User: The target is the Bsr6466 protein from Nitrobacteraceae.

Target sequence: MGDVVADSKVDFGARAALYKWPSLANQRRPDRESYQVSEGTLDECISAFMDKPAATRHLYEIRTAAQPPLVTDILSPEHVIELSRLREFL

Starting minibinder: MAEREISSRETRRIFRKYFREADREVRRIFRRNRRITEEGKEALKELLMSILQRAMEKAEREIGNDPSAQNLLNIMAMRPYYKVLKEVKRLN

Backbone model:
């Protein structure tokens, strides 16, 4: 487990898309689906996500092909934030 | 079978709890190994990674059956792993 994580790499050049949840009073609407607002590389989508005001980031997610063990096909705001931190560290 | 959904804040607290302790031990070991052979570097790397792996296992156990939190923990743990690898590489 730790050895796999230590050897893991994230391909930030993989295709990805930034999605947004429709909102009401700055909360996700549970009766609606998220919709694509842009696409590009995972790197570009993470940057676009981080460019959003912090107060609204919870309305977004990134979709991409999974890259186990670090990247799932749907990345929640918290996962995107941690991937952004990892990207900066590398 | 009930799944516990822990917040990202709680996940980060659990991560910091175990990895802060591990980091103190890693720092101590680095201070004692400023000069080392190339063969010694490999052994040092294995020792330091085992310390981080033990911290990871403790964090994983406390988080339990929460796939989203486990994935978030995986991402958080990459930085201490890479930091150790970089620091060992820089020892001459």
């Amino acid at each position: 487990m730790g050895d796999v994580v230590a050897d893991s790499k994230v391909d930030f050049g993989a295709r990805a898309a930034l999605y947004k949840w429709p909102s009401l009073a700055n909360q996700r609407r549970p009766d609606r689906e998220s919709y694509q607002v842009s696409e590009g590389t995972l790197d570009e989508c993470i940057s676009a996500f981080m460019d959003k005001p912090a107060a609204t980031r919870h309305l977004y997610e990134i979709r991409t092909a999974a890259q186990p063990p670090l990247v799932t096909d749907i990345l929640s705001p918290e996962h995107v934030i941690e991937l952004s931190r990892l990207r900066e560290f590398l | 079978m009930a799944e516990r959904e822990i917040s990202s804040r709680e996940t980060r607290r659990i991560f910091r709890k175990y990895f802060r302790e591990a980091d103190r031990e890693v720092r101590r070991i680095f201070r004692r190994n400023r000069r080392i052979t190339e063969e010694g570097k490999e052994a040092l790397k294995e020792l330091l990674m085992s310390i981080l792996q033990r911290a990871m296992e403790k964090a994983e156990r406390e988080i339990g059956n929460d796939p989203s939190a486990q994935n978030l923990l995986n991402i958080m743990a990459m930085r201490p792993y890479y930091k150790v690898l970089k620091e060992v590489k820089r020892l001459n």

Every structure and effect on binding here is a computational prediction, not a measurement.

What is the expected binding outcome of Glu60Leu with Asn71Ala?

Advisor: Probably improved binding. Binder Asn71 hydrogen-bonds to target His79 and the backbone of Pro69 and Leu70, whereas alanine only grazes them. Binder Ser68 gains a hydrogen bond to His79, although Ile75, Met78 and Tyr82 lose contacts. Leu60 gives up the glutamate's faint contact with target Met1. These changes do not readily explain the gain, but both mutations enter the parent sequence.

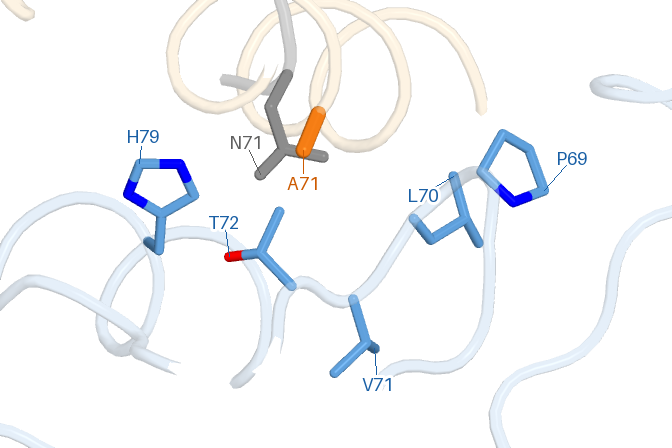
Asn71Ala, with the old side chain gray, the new one orange, and target Pro69, Leu70, Val71, Thr72 and His79 blue. Dashes in these pictures mark polar contacts in a single prediction; only those that persist from model to model count as bonds in the text.

User: Is the Lys86Arg variant predicted to improve on the parent sequence?

Advisor: Yes, it is a predicted improvement, and it carries forward. Lysine only brushes target Phe89, while arginine rests against it and hydrogen-bonds to its backbone. The longer reach and flat guanidinium group probably suit this aromatic residue.

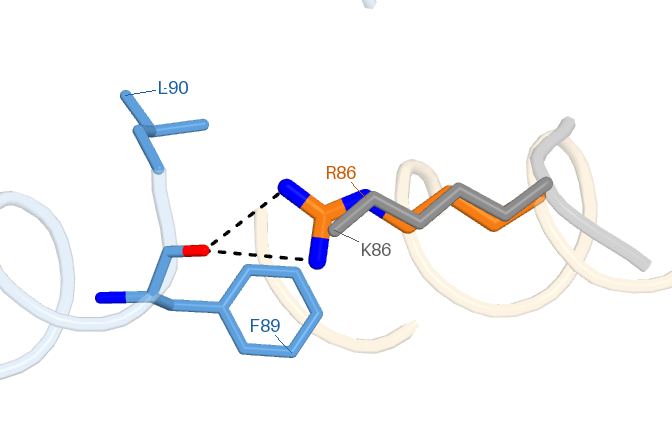
Lys86Arg beside target Phe89 and Leu90.

User: Does Arg12Glu with Met76Val weaken the interaction?

Advisor: Yes, it is predicted to weaken it greatly, so the parent stays. Binder Arg12 forms a salt bridge with target Glu82, and Met76 lies against the same residue. The variant has no reliable bound structure. Swapping that attraction for repulsion is a plausible cause, though the shorter valine may contribute.

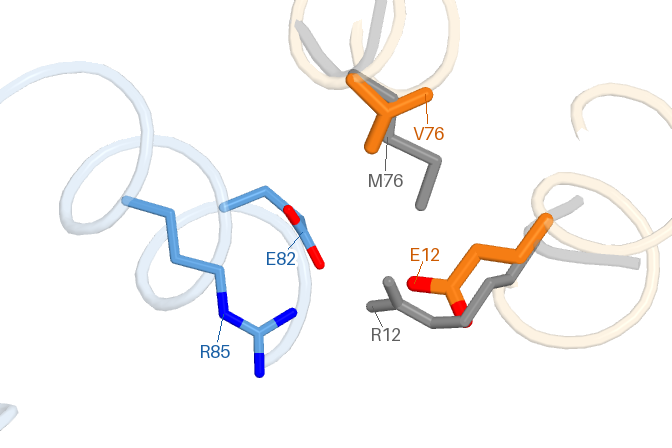
Arg12Glu and Met76Val with target Glu82 and Arg85.

User: Does Ser8Arg with Met76Lys undermine what the parent sequence does well?

Advisor: Yes, predicted binding falls sharply, and neither mutation is kept. In the parent, Ser8 sits against target Glu78 and Met76 against Glu82. Positive charges might seem suited to those acids, yet the variant cannot be placed with confidence. These close contacts may not accommodate long, charged side chains.

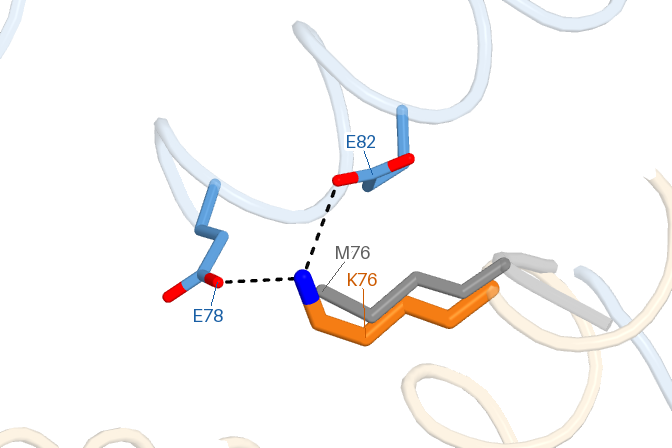
Met76Lys near target Glu78 and Glu82.

User: What is the expected outcome of Met78Asn?

Advisor: Probably much diminished binding, so methionine stays. Binder Met78 nestles against target Leu70 and Leu86, and with asparagine no dependable binding mode emerges. A short, polar amide is probably a poor partner for this hydrophobic patch.

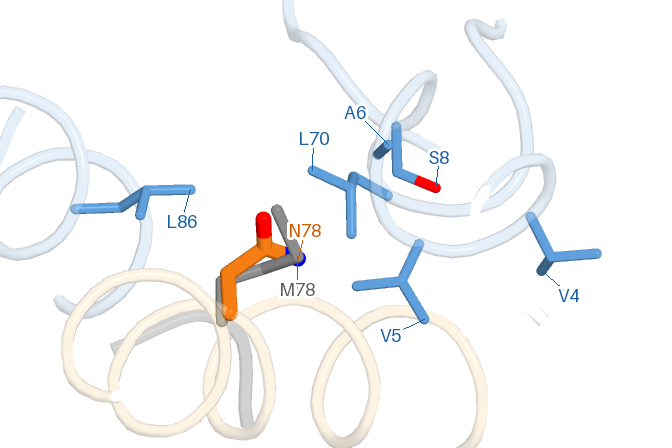
Met78Asn among target residues including Val5, Leu70 and Leu86.

User: Is Ser68Tyr with Tyr81Val predicted to be an improvement?

Advisor: No, the prediction is roughly equal, and the parent is retained. Binder Ser68 hydrogen-bonds to target His79; tyrosine instead meets target Thr72 and Ile74 and hydrogen-bonds to Asp73. Val81 preserves the contact with target Ala6, while binder Ile75 loses touch with target Leu86. The gains and losses may cancel.

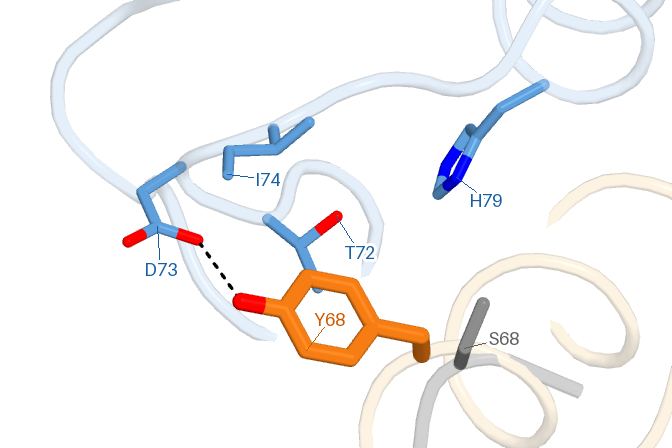
Ser68Tyr with target Thr72, Asp73, Ile74 and His79.

User: Does Leu85Asn weaken the interaction?

Advisor: Yes, the modelled interaction is far weaker, and the mutation is dropped. Neither residue makes a lasting target contact, and binder Gln53 even gains one with target Gly2, so the interface offers no explanation. Leucine may support the binder's own helical bundle, a job for which polar asparagine is poorly suited.

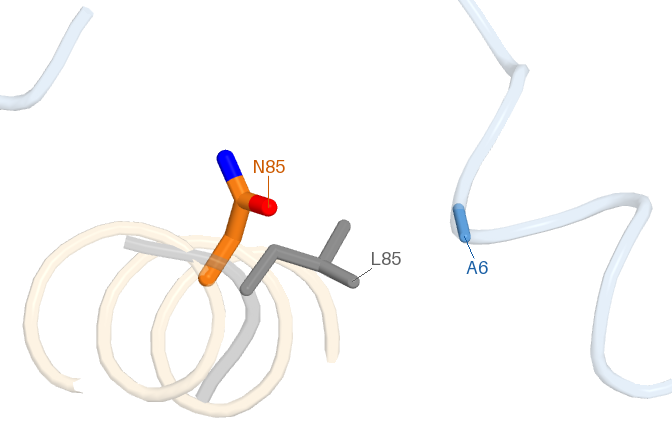
Leu85Asn with target Ala6.

User: Does Met76His with Lys83Leu undermine the parent sequence?

Advisor: Yes, severely in the prediction, so both are discarded. His76 still lies against target Glu82, and Leu83 meets target Phe89 more fully than lysine does. However, binder Ser68 loses its hydrogen bonding to target His79, and Arg86 its bond to the Phe89 backbone. Those losses at opposite ends of the helix may outweigh the added packing.

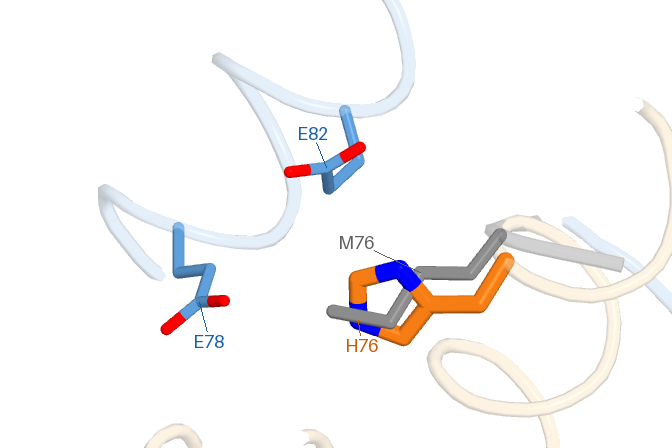
Met76His beside target Glu78 and Glu82.

User: What is expected from Leu60Phe, Ala71Leu, Ile75Asp and Met76Leu together?

Advisor: Probably far poorer binding, leaving the parent unchanged. There, Leu60 is off the interface, Ala71 skims the target loop around Leu70, Met76 touches target Glu82, and Ile75 fits among target Leu70, Glu82, Leu83 and Leu86. The variant's placement is uncertain. Aspartate amid leucines and beside an acid is the likeliest problem, but its effect is not isolated.

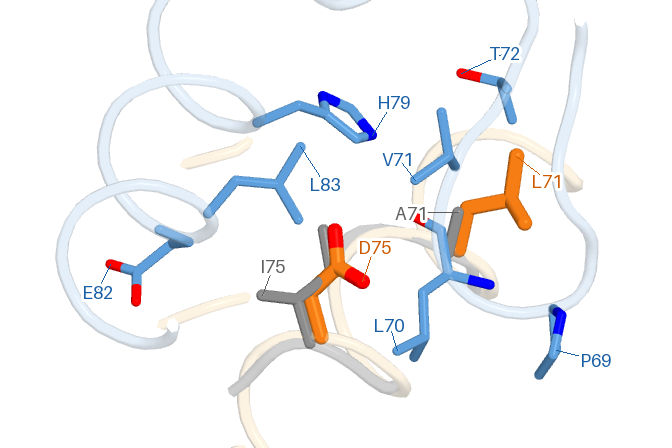
Ile75Asp and Ala71Leu laid onto the parent's pose, near target Leu70, His79, Glu82 and Leu83.

User: Is Arg12Tyr with Ala71Val predicted to beat the parent sequence?

Advisor: Yes, binding is predicted to improve, and both carry forward. Tyr12 trades the salt bridge to target Glu82 for a hydrogen bond and packing, and removes a positive charge near target Arg85. Binder Val71 turns alanine's light touch into packing against target Leu70, Val71 and His79. Binder Ile75 also reaches His79, while Ser68 keeps only its backbone bond there. Relieved repulsion, a fuller fit or both could account for the gain.

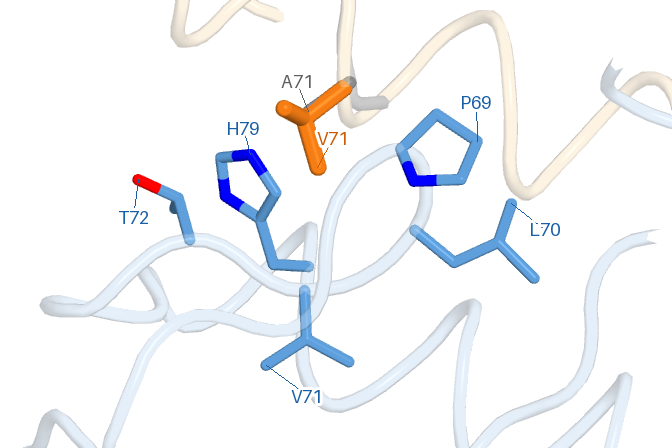
Ala71Val with target Pro69, Leu70, Val71, Thr72 and His79.

User: Does Asn74Ala weaken the interaction?

Advisor: No, the predicted interaction is essentially unaffected, and the parent keeps asparagine. Binder Asn74 touches target Val5 and hydrogen-bonds to the Pro69 backbone, while alanine merely brushes Pro69 and Leu70. Binder Tyr82 also loses contact with target Leu86. The hydrogen bond seems to add little, perhaps because water can replace it.

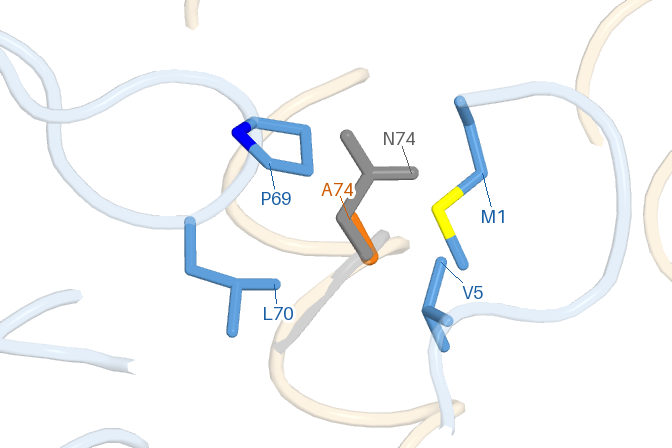
Asn74Ala near target Met1, Val5, Pro69 and Leu70.

User: Does Glu57Asp with Met78Asn undermine the parent sequence?

Advisor: Yes, predicted binding declines, so neither is adopted. Binder position 57 has no stable target contact with either acid. Asn78 retains methionine's contacts with target Val5, Leu70 and Leu86, though binder Tyr82 loses Leu86. Given the result for Met78Asn alone, a polar group probably serves this patch poorly even when it touches the same residues.

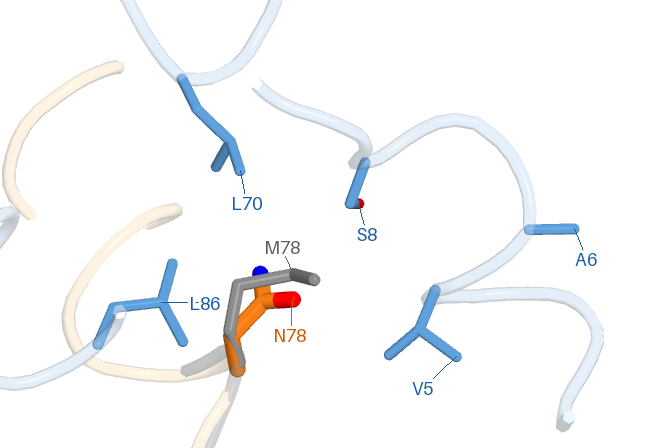
Met78Asn with target Val5, Ala6, Ser8, Leu70 and Leu86.

User: What is the expected outcome of Met1Asn, Met49Gln, Pro67Lys and Pro80Tyr?

Advisor: Probably improved binding, and all four join the parent sequence. Gln49 settles against target Gly2, where methionine only grazes target Ala6. The other three positions make no consistent target contact before or after, but binder Arg79 gains packing with target Leu86, and Lys83 with target Phe89. Removing prolines may regularize the binder's third helix, though no single mutation can be credited.

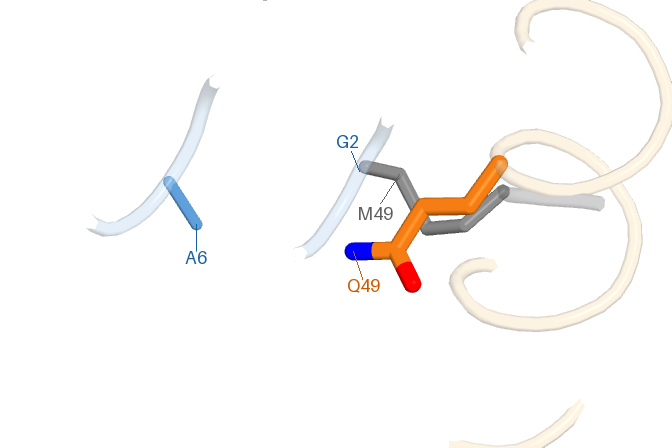
Met49Gln beside target Gly2 and Ala6.

User: Is Leu52Ile with Ala77Pro predicted to be an improvement?

Advisor: No, it is a large predicted step backward and is set aside. Both original residues only skim target Met1, and the variant yields no trustworthy complex. Proline lacks the backbone hydrogen a helix needs, so it may distort the main binding helix; isoleucine's share is unknown.

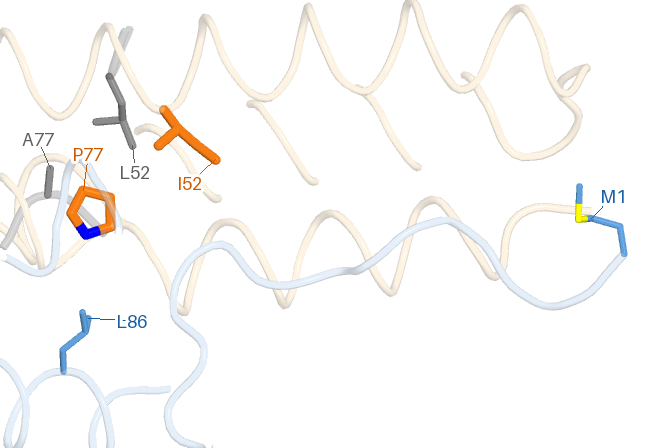
Ala77Pro and Leu52Ile with target Met1 and Leu86.

User: Does Ser8Arg with Asn74Glu weaken the interaction?

Advisor: Yes, predicted binding is much weaker, so the parent stands. Binder Ser8 contacts target Glu78, and Asn74 hydrogen-bonds to the backbone of target Pro69; the variant's contacts cannot be reliably assigned. Glutamate cannot donate to a backbone carbonyl, but neither can the tolerated alanine side chain. Suspicion therefore falls on glutamate's charge or size, or on Ser8Arg, which also appears in an earlier poor variant.

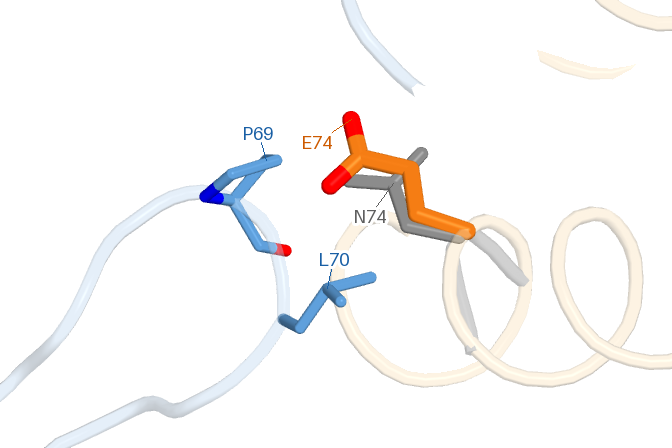
Asn74Glu laid onto the parent's pose, beside target Pro69 and Leu70.

User: Do Ser68Gln, Leu72Arg, Ile75His and Met76Arg undermine the parent sequence?

Advisor: Yes, heavily by prediction, and none is kept. In the parent, Ser68 makes a backbone hydrogen bond with target His79, while Leu72, Ile75 and Met76 cover the target helix around Glu82. The variant finds no convincing placement. Despite its acids, that surface probably prefers nonpolar packing to bulky polar groups.

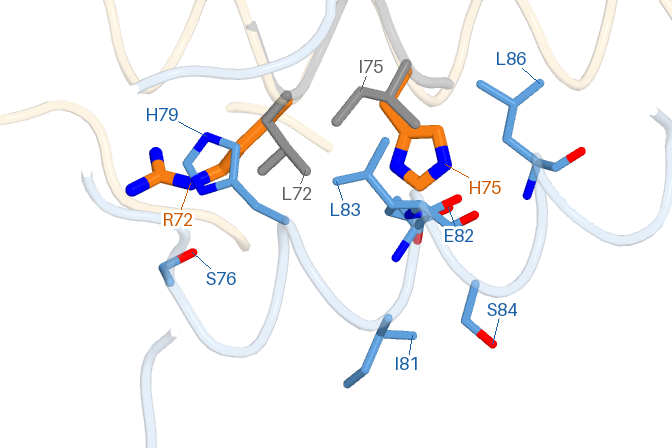
Ile75His and Leu72Arg laid onto the parent's pose, near target His79, Glu82, Leu83 and Leu86.

User: What is the expected outcome of Leu72Lys with Tyr82Leu?

Advisor: Probably greatly diminished binding, so the parent remains. Binder Leu72 rests on target Glu78, His79 and Glu82, and binder Tyr82 spans target Leu86, Phe89 and Leu90. How the variant would sit is unresolved. Lysine may be costly to bury, and leucine may cover less than the aromatic ring, but the effects cannot be separated.

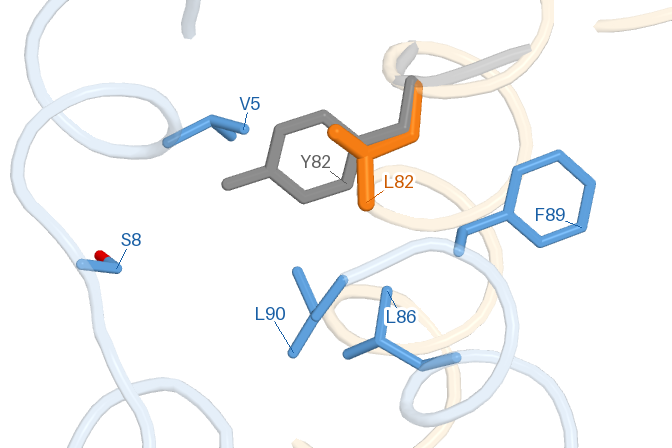
Tyr82Leu laid onto the parent's pose, with target Val5, Ser8, Leu86, Phe89 and Leu90.

User: Which design is best overall?

Advisor: The current parent sequence, which has a confidently modelled interface and is predicted to bind far better than the start. It carries Met1Asn, Arg12Tyr, Met49Gln, Glu60Leu, Pro67Lys, Asn71Val, Pro80Tyr and Lys86Arg.

Final sequence: NAEREISSRETYRIFRKYFREADREVRRIFRRNRRITEEGKEALKELLQSILQRAMEKALREIGNDKSAQVLLNIMAMRYYYKVLREVKRLN

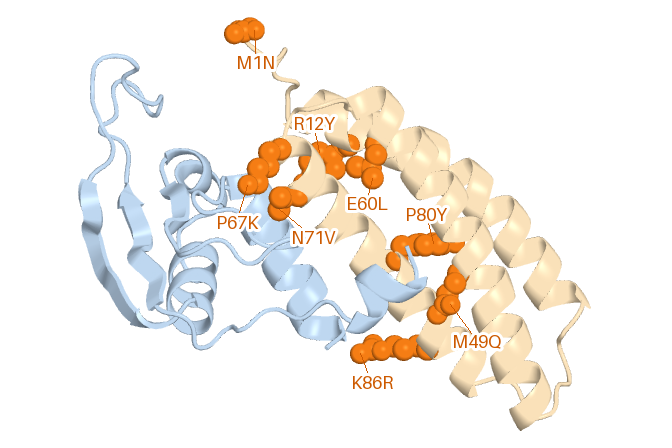
The final complex, with the target pale blue, the binder pale orange and side chains that differ from the start as orange spheres.

User: What does this target want from a binder?

Advisor: The predictions favor a largely nonpolar face on the binder's third helix. Val71, Leu72, Ile75 and Met76 cover the target's Leu70 loop and the helix from Glu78 to Leu86, while the binder's aromatic Tyr82 meets target Leu86, Phe89 and Leu90. Evidence for these positions comes from combined mutations. Single mutations support hydrophobic Met78 against the target's leucines, arginine at binder position 86 beside target Phe89, and leucine at binder position 85, probably for the fold.

At the edges, the favored design offers target Glu82 a neutral hydrogen-bond partner in Tyr12, and binder positions 68, 74 and 81 tolerate some change. The predictions disfavor asparagine at binder positions 78 and 85, along with variants that put charges at 72, 75 or 76, glutamate at 12 or 74, arginine at 8, or proline in the middle of the binding helix.